Nanobody recognition of a yeast elongation factor 1 gamma domain

A site built mostly from helices poses a particular chemical problem. Helical backbone groups are largely occupied with one another, so a partner must recognize mainly side chains, matching their shapes and compensating any polar group it removes from water. Here the site mixed aliphatic, aromatic and polar residues, and lay on the GST C-terminal domain of the putative elongation factor 1 gamma homolog from Saccharomyces cerevisiae.

Target sequence: DFKTRADILRWESLSNSDFLNEVCEVFFPLIGVKPYNATEFKAARENVDTIVSLYEKRLKKQQYLVCDDHETLADLISAAAFSLGFISFFDETWRSKHPEVTRWFNRVIKSRFFEGEFESFKMCETEMQPIK

Starting nanobody (VHH), 119 residues: ELQLVESGGGLVQAGGSLTVSCAASGDIAGIPMMGWSRQAPGKERELVAVIIMFPLKLYADTVKGRFTISRDNAKNTLYLQMNSLKPEDTAMYYCAAVQHSRGRNYVHWGQGTQVTVSG

Co-folded model of the target and the binder:
Amino acid sequence: DFKTRADILRWESLSNSDFLNEVCEVFFPLIGVKPYNATEFKAARENVDTIVSLYEKRLKKQQYLVCDDHETLADLISAAAFSLGFISFFDETWRSKHPEVTRWFNRVIKSRFFEGEFESFKMCETEMQPIK
Amino acid sequence: ELQLVESGGGLVQAGGSLTVSCAASGDIAGIPMMGWSRQAPGKERELVAVIIMFPLKLYADTVKGRFTISRDNAKNTLYLQMNSLKPEDTAMYYCAAVQHSRGRNYVHWGQGTQVTVSG
């Protein structure tokens, strides 16, 4: 019980700070809200994939980030952060390399706690290109 | 097509507070990201705050602890509460929404509301 609460806080913190920050460093230039810088963009892409590997490894072992059989707040917060990637640069090639995260995301966005906000959600087929 | 109209800007004394609003012409439920950017005279537009679908919020370091972004889906309105305002916060404040449709992302911008902090 205490281990479960600690795990929820751990995964929630990773998603809400480290992961979200790096995803946004890729996402914002892709949508034109922030200027494109090739060096910074490449570094952010690499950092995202490094962090995603922690999620992929965890999700090879269990269906959800903290529990095997049901979602927690950690899954909901993490999926929201991942959604920015899935609509813009986690394309079909990327998803084929990250099958556990992709399967997990598709499961979590169907949660009733999202109150239908993901009903029209569609993953990108090919990654967006930044406006140079 | 989605239209965004900002309001609530004005002149305020340093240390004061102001709320700017962004009214959307359509349903904002399901929009993956909305946010505020600002542009001061002679500077590039910079991101101030974003709110992501579920209640994730991200703030620029220069406004953390002073600004609060919020979204009211029932009113189709995005808000930015600005407290402890400084002259450096003087800028045109723009609302933005990222909408995903037919496999593409579209960024909608408002025309802005001027915030001027004196003192």

All structures were computed, and effects on binding were judged from the modelled interface rather than measured. Each design was made from the current lead, initially the starting nanobody, and compared with it. Numbering is sequential along each chain and follows no antibody scheme. Residues belong to the nanobody unless identified as the target's.

1. M33A+M53L left the modelled interface about the same, and neither change was kept. In CDR1, Met33 had rested against target Phe27, which alanine only grazed. In CDR2, Leu53 retained target Phe118 but exchanged Glu117 for Phe121. A new backbone hydrogen bond between Gly103 and target Glu125 may have offset the lost packing.

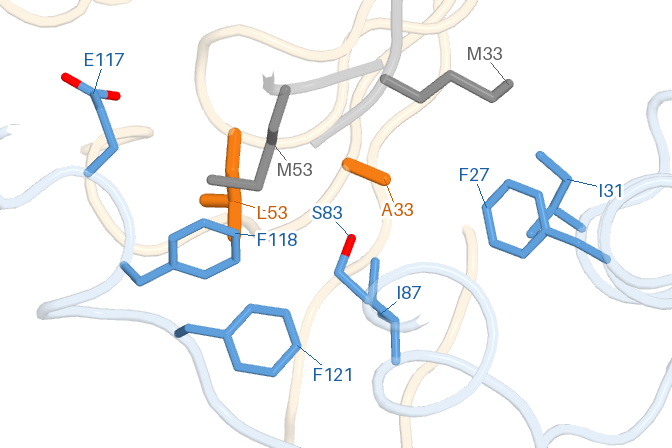
M33A and M53L near target Phe27, Glu117, Phe118 and Phe121, with old side chains gray, new ones orange and target residues blue. Each close-up shows one of several predicted models, with close polar atoms joined by dashes; the text goes by what most predictions agree on, which may be fewer bonds.

2. With G30Q+L56R, the modelled interface deteriorated, and the pair was dropped. Gly30 in CDR1 had skimmed target Glu117, while Leu56 in CDR2 had lain against target Leu20, Ala80 and Ala81. That nonpolar patch would probably accommodate a charge poorly, but no reliable pose emerged to show this.

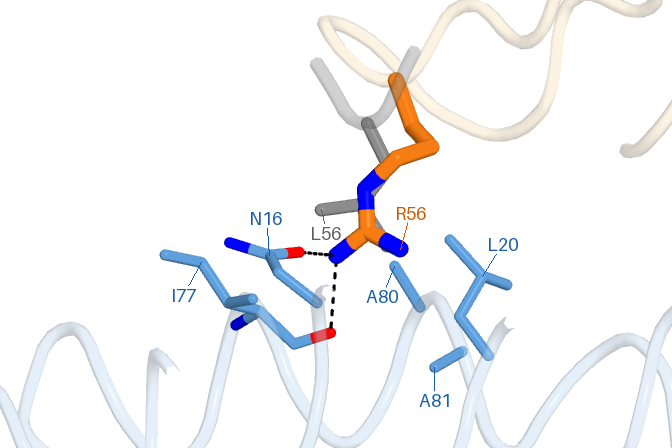
L56R beside target Asn16, Leu20, Ala80 and Ala81.

3. M53L+V107L made the modelled interface deteriorate, leaving the current lead in place. Met53 had contacted target Glu117 and Phe118, and Val107 in CDR3 had met target Ile31. The new complex could not be placed with confidence, so contacts offered no explanation for the cost of these conservative changes.

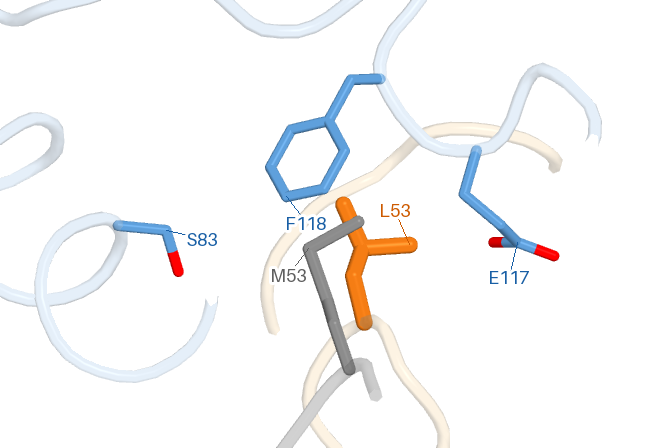
M53L near target Ser83, Glu117 and Phe118.

4. After G30V+V107L, the modelled interface deteriorated and the design was set aside. Its binding geometry was uncertain. Glycine permits backbone conformations that branched valine resists, so CDR1 may have been strained near target Glu117, although Gly30 was never changed alone.

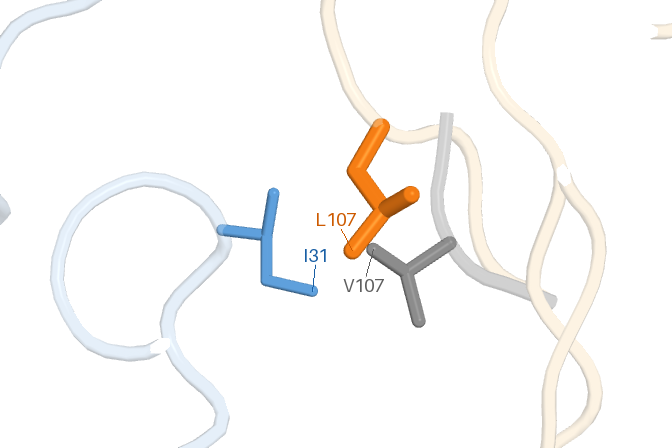
V107L next to target Ile31.

5. With P55M+V107L, the modelled interface improved, and this design became the current lead. Pro55 in CDR2 had lacked a steady contact, whereas methionine reached target Leu76, Ile77 and Phe114. Leu107 kept target Ile31 and added Val33, which framework Trp109 released, and Phe54 gained target Glu117. Since V107L had also appeared in two poorer designs, the new hydrophobic packing at position 55 seemed the likelier cause, though it was not isolated.

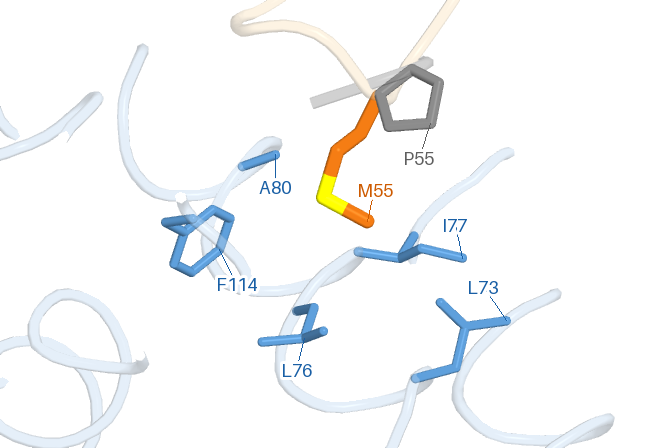
P55M among target Leu76, Ile77 and Phe114.

6. F54I+L56Y caused the modelled interface to deteriorate and was not retained. In CDR2, Ile54 kept target Glu117 but lost the aromatic partner Phe114. Tyr56 preserved most of leucine's packing and formed hydrogen bonds to target Asn16 and the backbone of target Ile77. Elsewhere, Gly103 bonded to target Glu125 and Ile52 lost target Leu20. The added hydrogen bonds apparently did not repay the lost nonpolar contact.

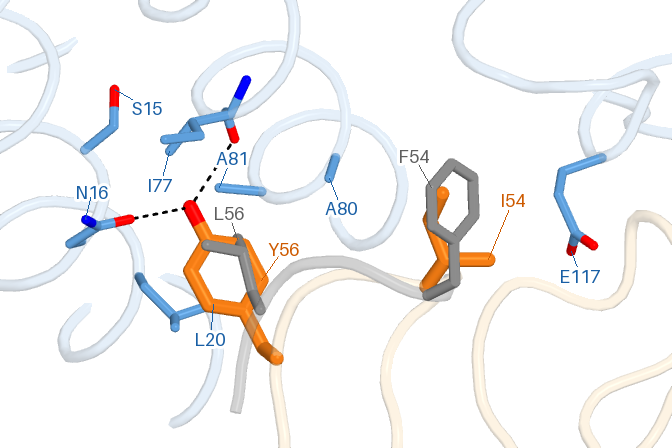
F54I and L56Y with target Asn16, Leu20, Ile77 and Glu117.

7. P32V+L56H improved the modelled interface, and both changes entered the current lead. In CDR1, valine touched target Ile87 more lightly than proline had. His56 kept all of leucine's partners while hydrogen bonding to target Asn16 and the backbone of target Ile77. Met55, Val98 and His100 gained contacts as Met33, Ile52 and Met53 lost some. Histidine may have fitted more easily than the larger tyrosine, but the accompanying changes differed, so credit could not be assigned.

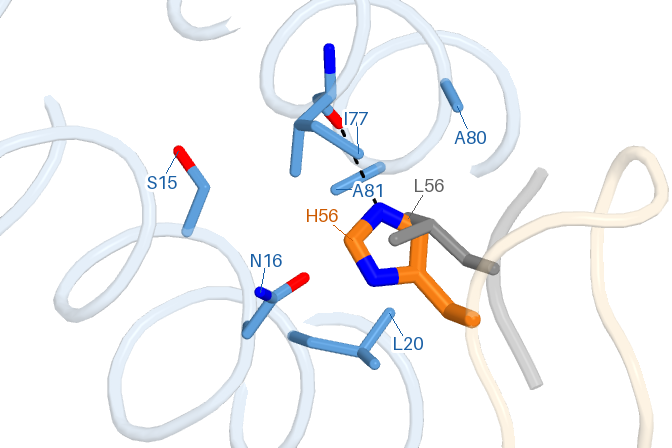
L56H beside target Asn16, Leu20 and Ile77.

8. On introducing I52W+H100W, the modelled interface deteriorated sharply, and the current lead stood. Ile52 in CDR2 had leaned on target Leu84. His100 in CDR3 had contacted target Ile87 and Phe121 and hydrogen bonded to the backbone of target Lys122. No dependable pose was found, perhaps because one or both indole rings were too bulky.

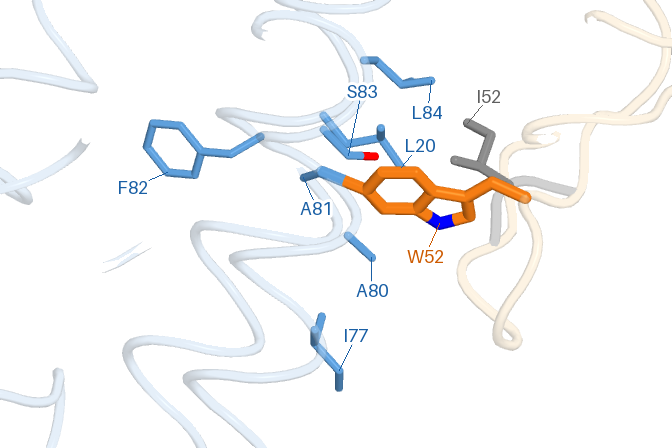
I52W near target Leu20, Ala80 and Leu84.

9. The design L58I+N105S saw the modelled interface deteriorate and was discarded. In CDR2, Ile58 held target Leu20 and Cys24 but lost Phe28, as did Met33. In CDR3, Asn105 had lain against target Ile31 and Ile87 and hydrogen bonded to the latter's backbone. Serine merely brushed that residue, suggesting that reach mattered at both positions.

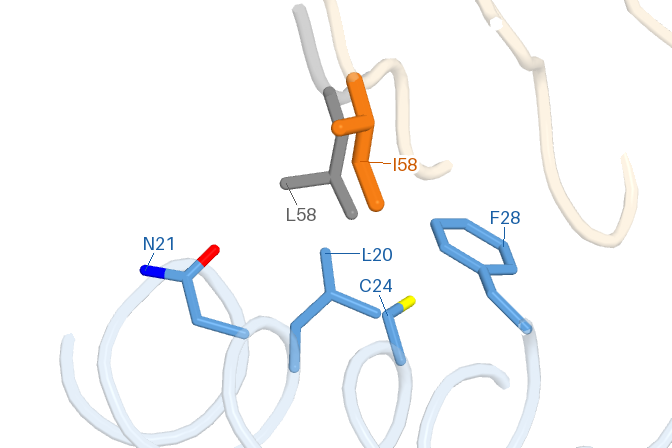
L58I facing target Leu20, Cys24 and Phe28.

10. Under N105E+L107I, the modelled interface deteriorated severely, so neither change was carried forward. Glu105 still touched target Ile87 but lost the backbone hydrogen bond, plausibly because a carboxylate cannot donate one as an amide can. Ile107 made only glancing contact with target Val33, against which leucine had packed, and Leu58 lost target Phe28.

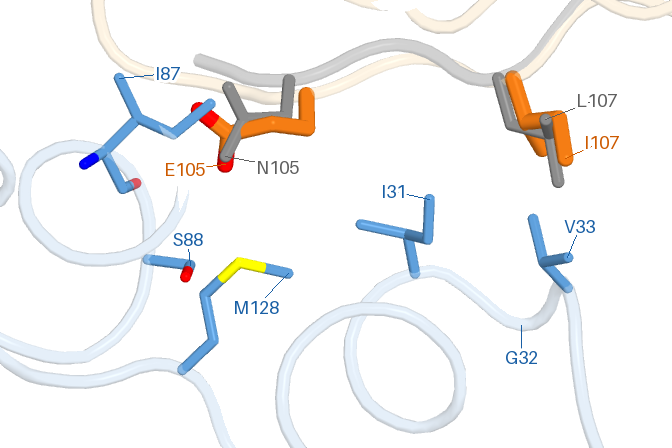
N105E and L107I with target Ile31, Val33 and Ile87.

11. V50I+L58W brought a deterioration of the modelled interface, and the current lead was unchanged. In CDR2, Ile50 engaged target Phe28 more fully than valine had. Trp58 also met that ring but gave up target Leu20 and Cys24. Although Met55 gained contacts, Val98 and Asn105 both lost target Ile31, so the extra bulk may have shifted the nanobody.

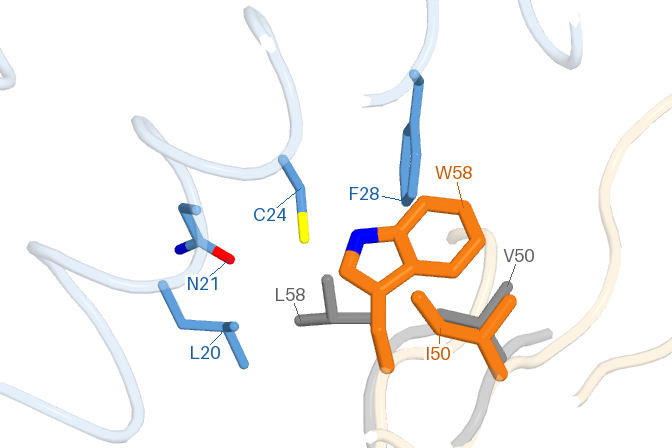
V50I and L58W near target Leu20, Cys24 and Phe28.

12. When V50E+H100Y was tested, the modelled interface deteriorated, and the pair was rejected. Tyr100 preserved the packing against target Ile87 and the bond to the backbone of target Lys122, but lost target Phe121. Glu50, like valine, scarcely reached target Phe28, and Leu58 lost its contact with that ring. A charge beside this nonpolar surface was one plausible cost.

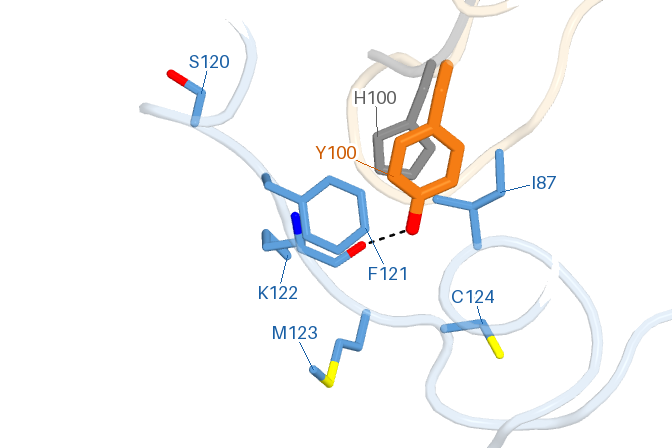
H100Y beside target Ile87, Phe121 and Lys122.

13. With M55I+H56L, the modelled interface improved greatly, giving a new current lead. Ile55 kept methionine's partners, target Ile77 and Phe113. Leu56 gave up histidine's hydrogen bonds and target Ile77 but stayed against target Asn16, Leu20, Ala80 and Ala81. Met33 gained target Phe27 and Leu84, and Ile52 regained target Leu20, while some contacts with target Ile31 and Val33 lapsed. Better hydrophobic seating may have outweighed the polar bonds, although the contacts did not fully explain so large a gain.

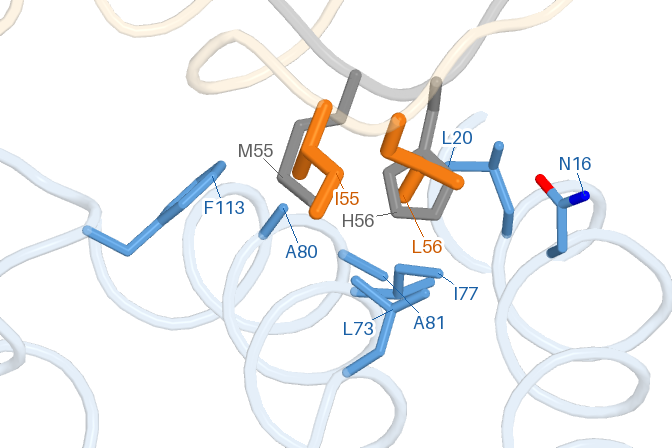
M55I and H56L among target Asn16, Leu20, Ile77 and Phe113.

14. V98S+G103D, both in CDR3, made the modelled interface deteriorate steeply, and neither was kept. Serine weakened valine's packing against target Phe27, and Met33 lost target Leu84. Gly103 had only grazed target Lys122, whereas aspartate placed a negative charge near target Glu125. Repulsion and lost packing probably overrode the contacts gained by Ile55, His100 and Asn105.

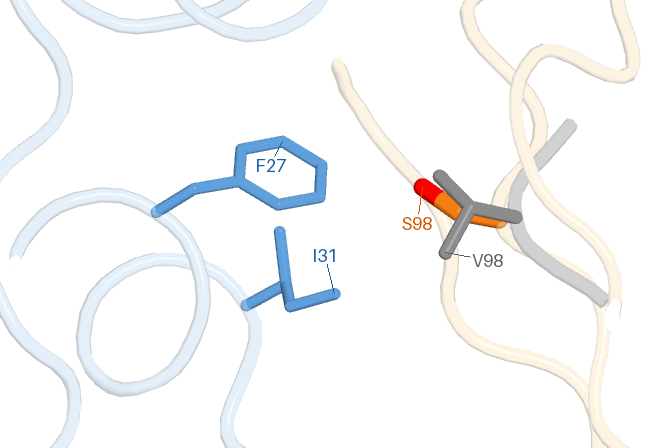
V98S near target Phe27 and Ile31.

15. After M53L+I55L, the modelled interface was essentially level with that of the current lead, which stayed in place. Leu53 kept target Ala80 and Phe118 but lost Phe114. Leu55 retained target Phe113 and traded Ile77 for Leu76, Ala80 and Phe114. Among other shifts, Arg102 formed a backbone hydrogen bond with target Ser120 and Leu58 lost target Leu20. Similar side chains appeared simply to have redistributed the packing.

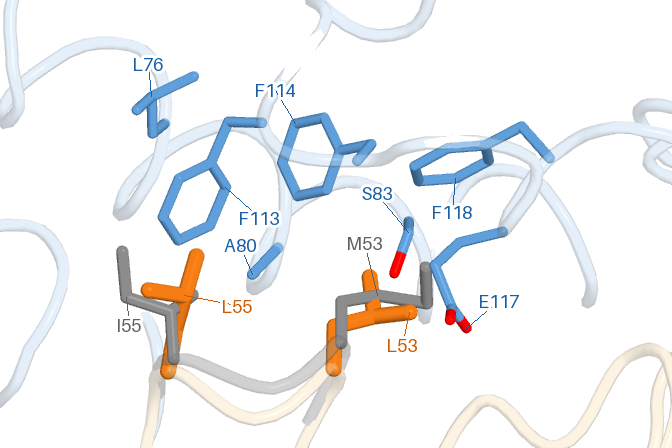
M53L and I55L with target Leu76, Ala80, Phe113, Phe114 and Phe118.

Design 13 was the best overall, with a confidently predicted interface that was greatly improved over the start. It carried P32V+P55I+V107L, position 56 having returned to leucine.

Final sequence: ELQLVESGGGLVQAGGSLTVSCAASGDIAGIVMMGWSRQAPGKERELVAVIIMFILKLYADTVKGRFTISRDNAKNTLYLQMNSLKPEDTAMYYCAAVQHSRGRNYLHWGQGTQVTVSG

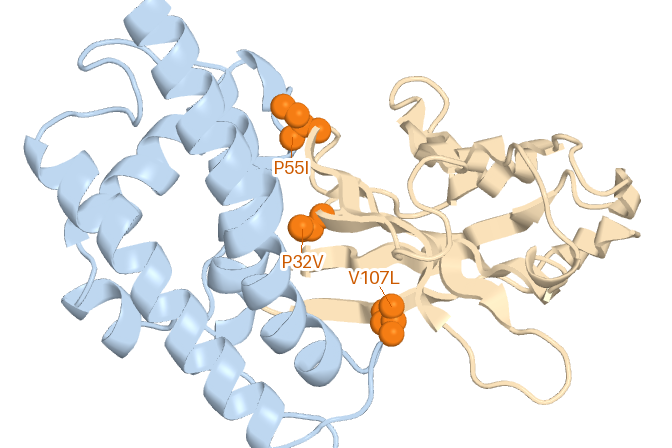
The whole final complex, with the target pale blue, the nanobody pale orange and side chains that differ from the start as orange spheres.

The predictions favored a largely hydrophobic binding face centered on CDR2, although paired changes left the preference at each position an inference. Ile52, Leu56 and Leu58 gathered around target Leu20, with Leu58 extending to target Phe28. Methionine or leucine served at position 53 against target Phe118, aromatic Phe54 met target Phe114, and isoleucine or leucine suited position 55 beside target Phe113. Histidine was accommodated at 56, but the best design used leucine.

Around this core, the predictions favored nonpolar Met33 and Val98 against target Phe27 and Leu107 against target Val33. His100 and Asn105 supplied hydrogen bonds to the target backbone at Lys122 and Ile87, respectively. The models disfavored designs with tryptophan at 52, 58 or 100, charge at 50, 56 or 105, an acid at 103 near target Glu125, serine at 98 or 105, or a replacement for Gly30. Added hydrogen bonds did not reliably improve predicted binding, which appeared to depend more on well-fitted nonpolar side chains of moderate size.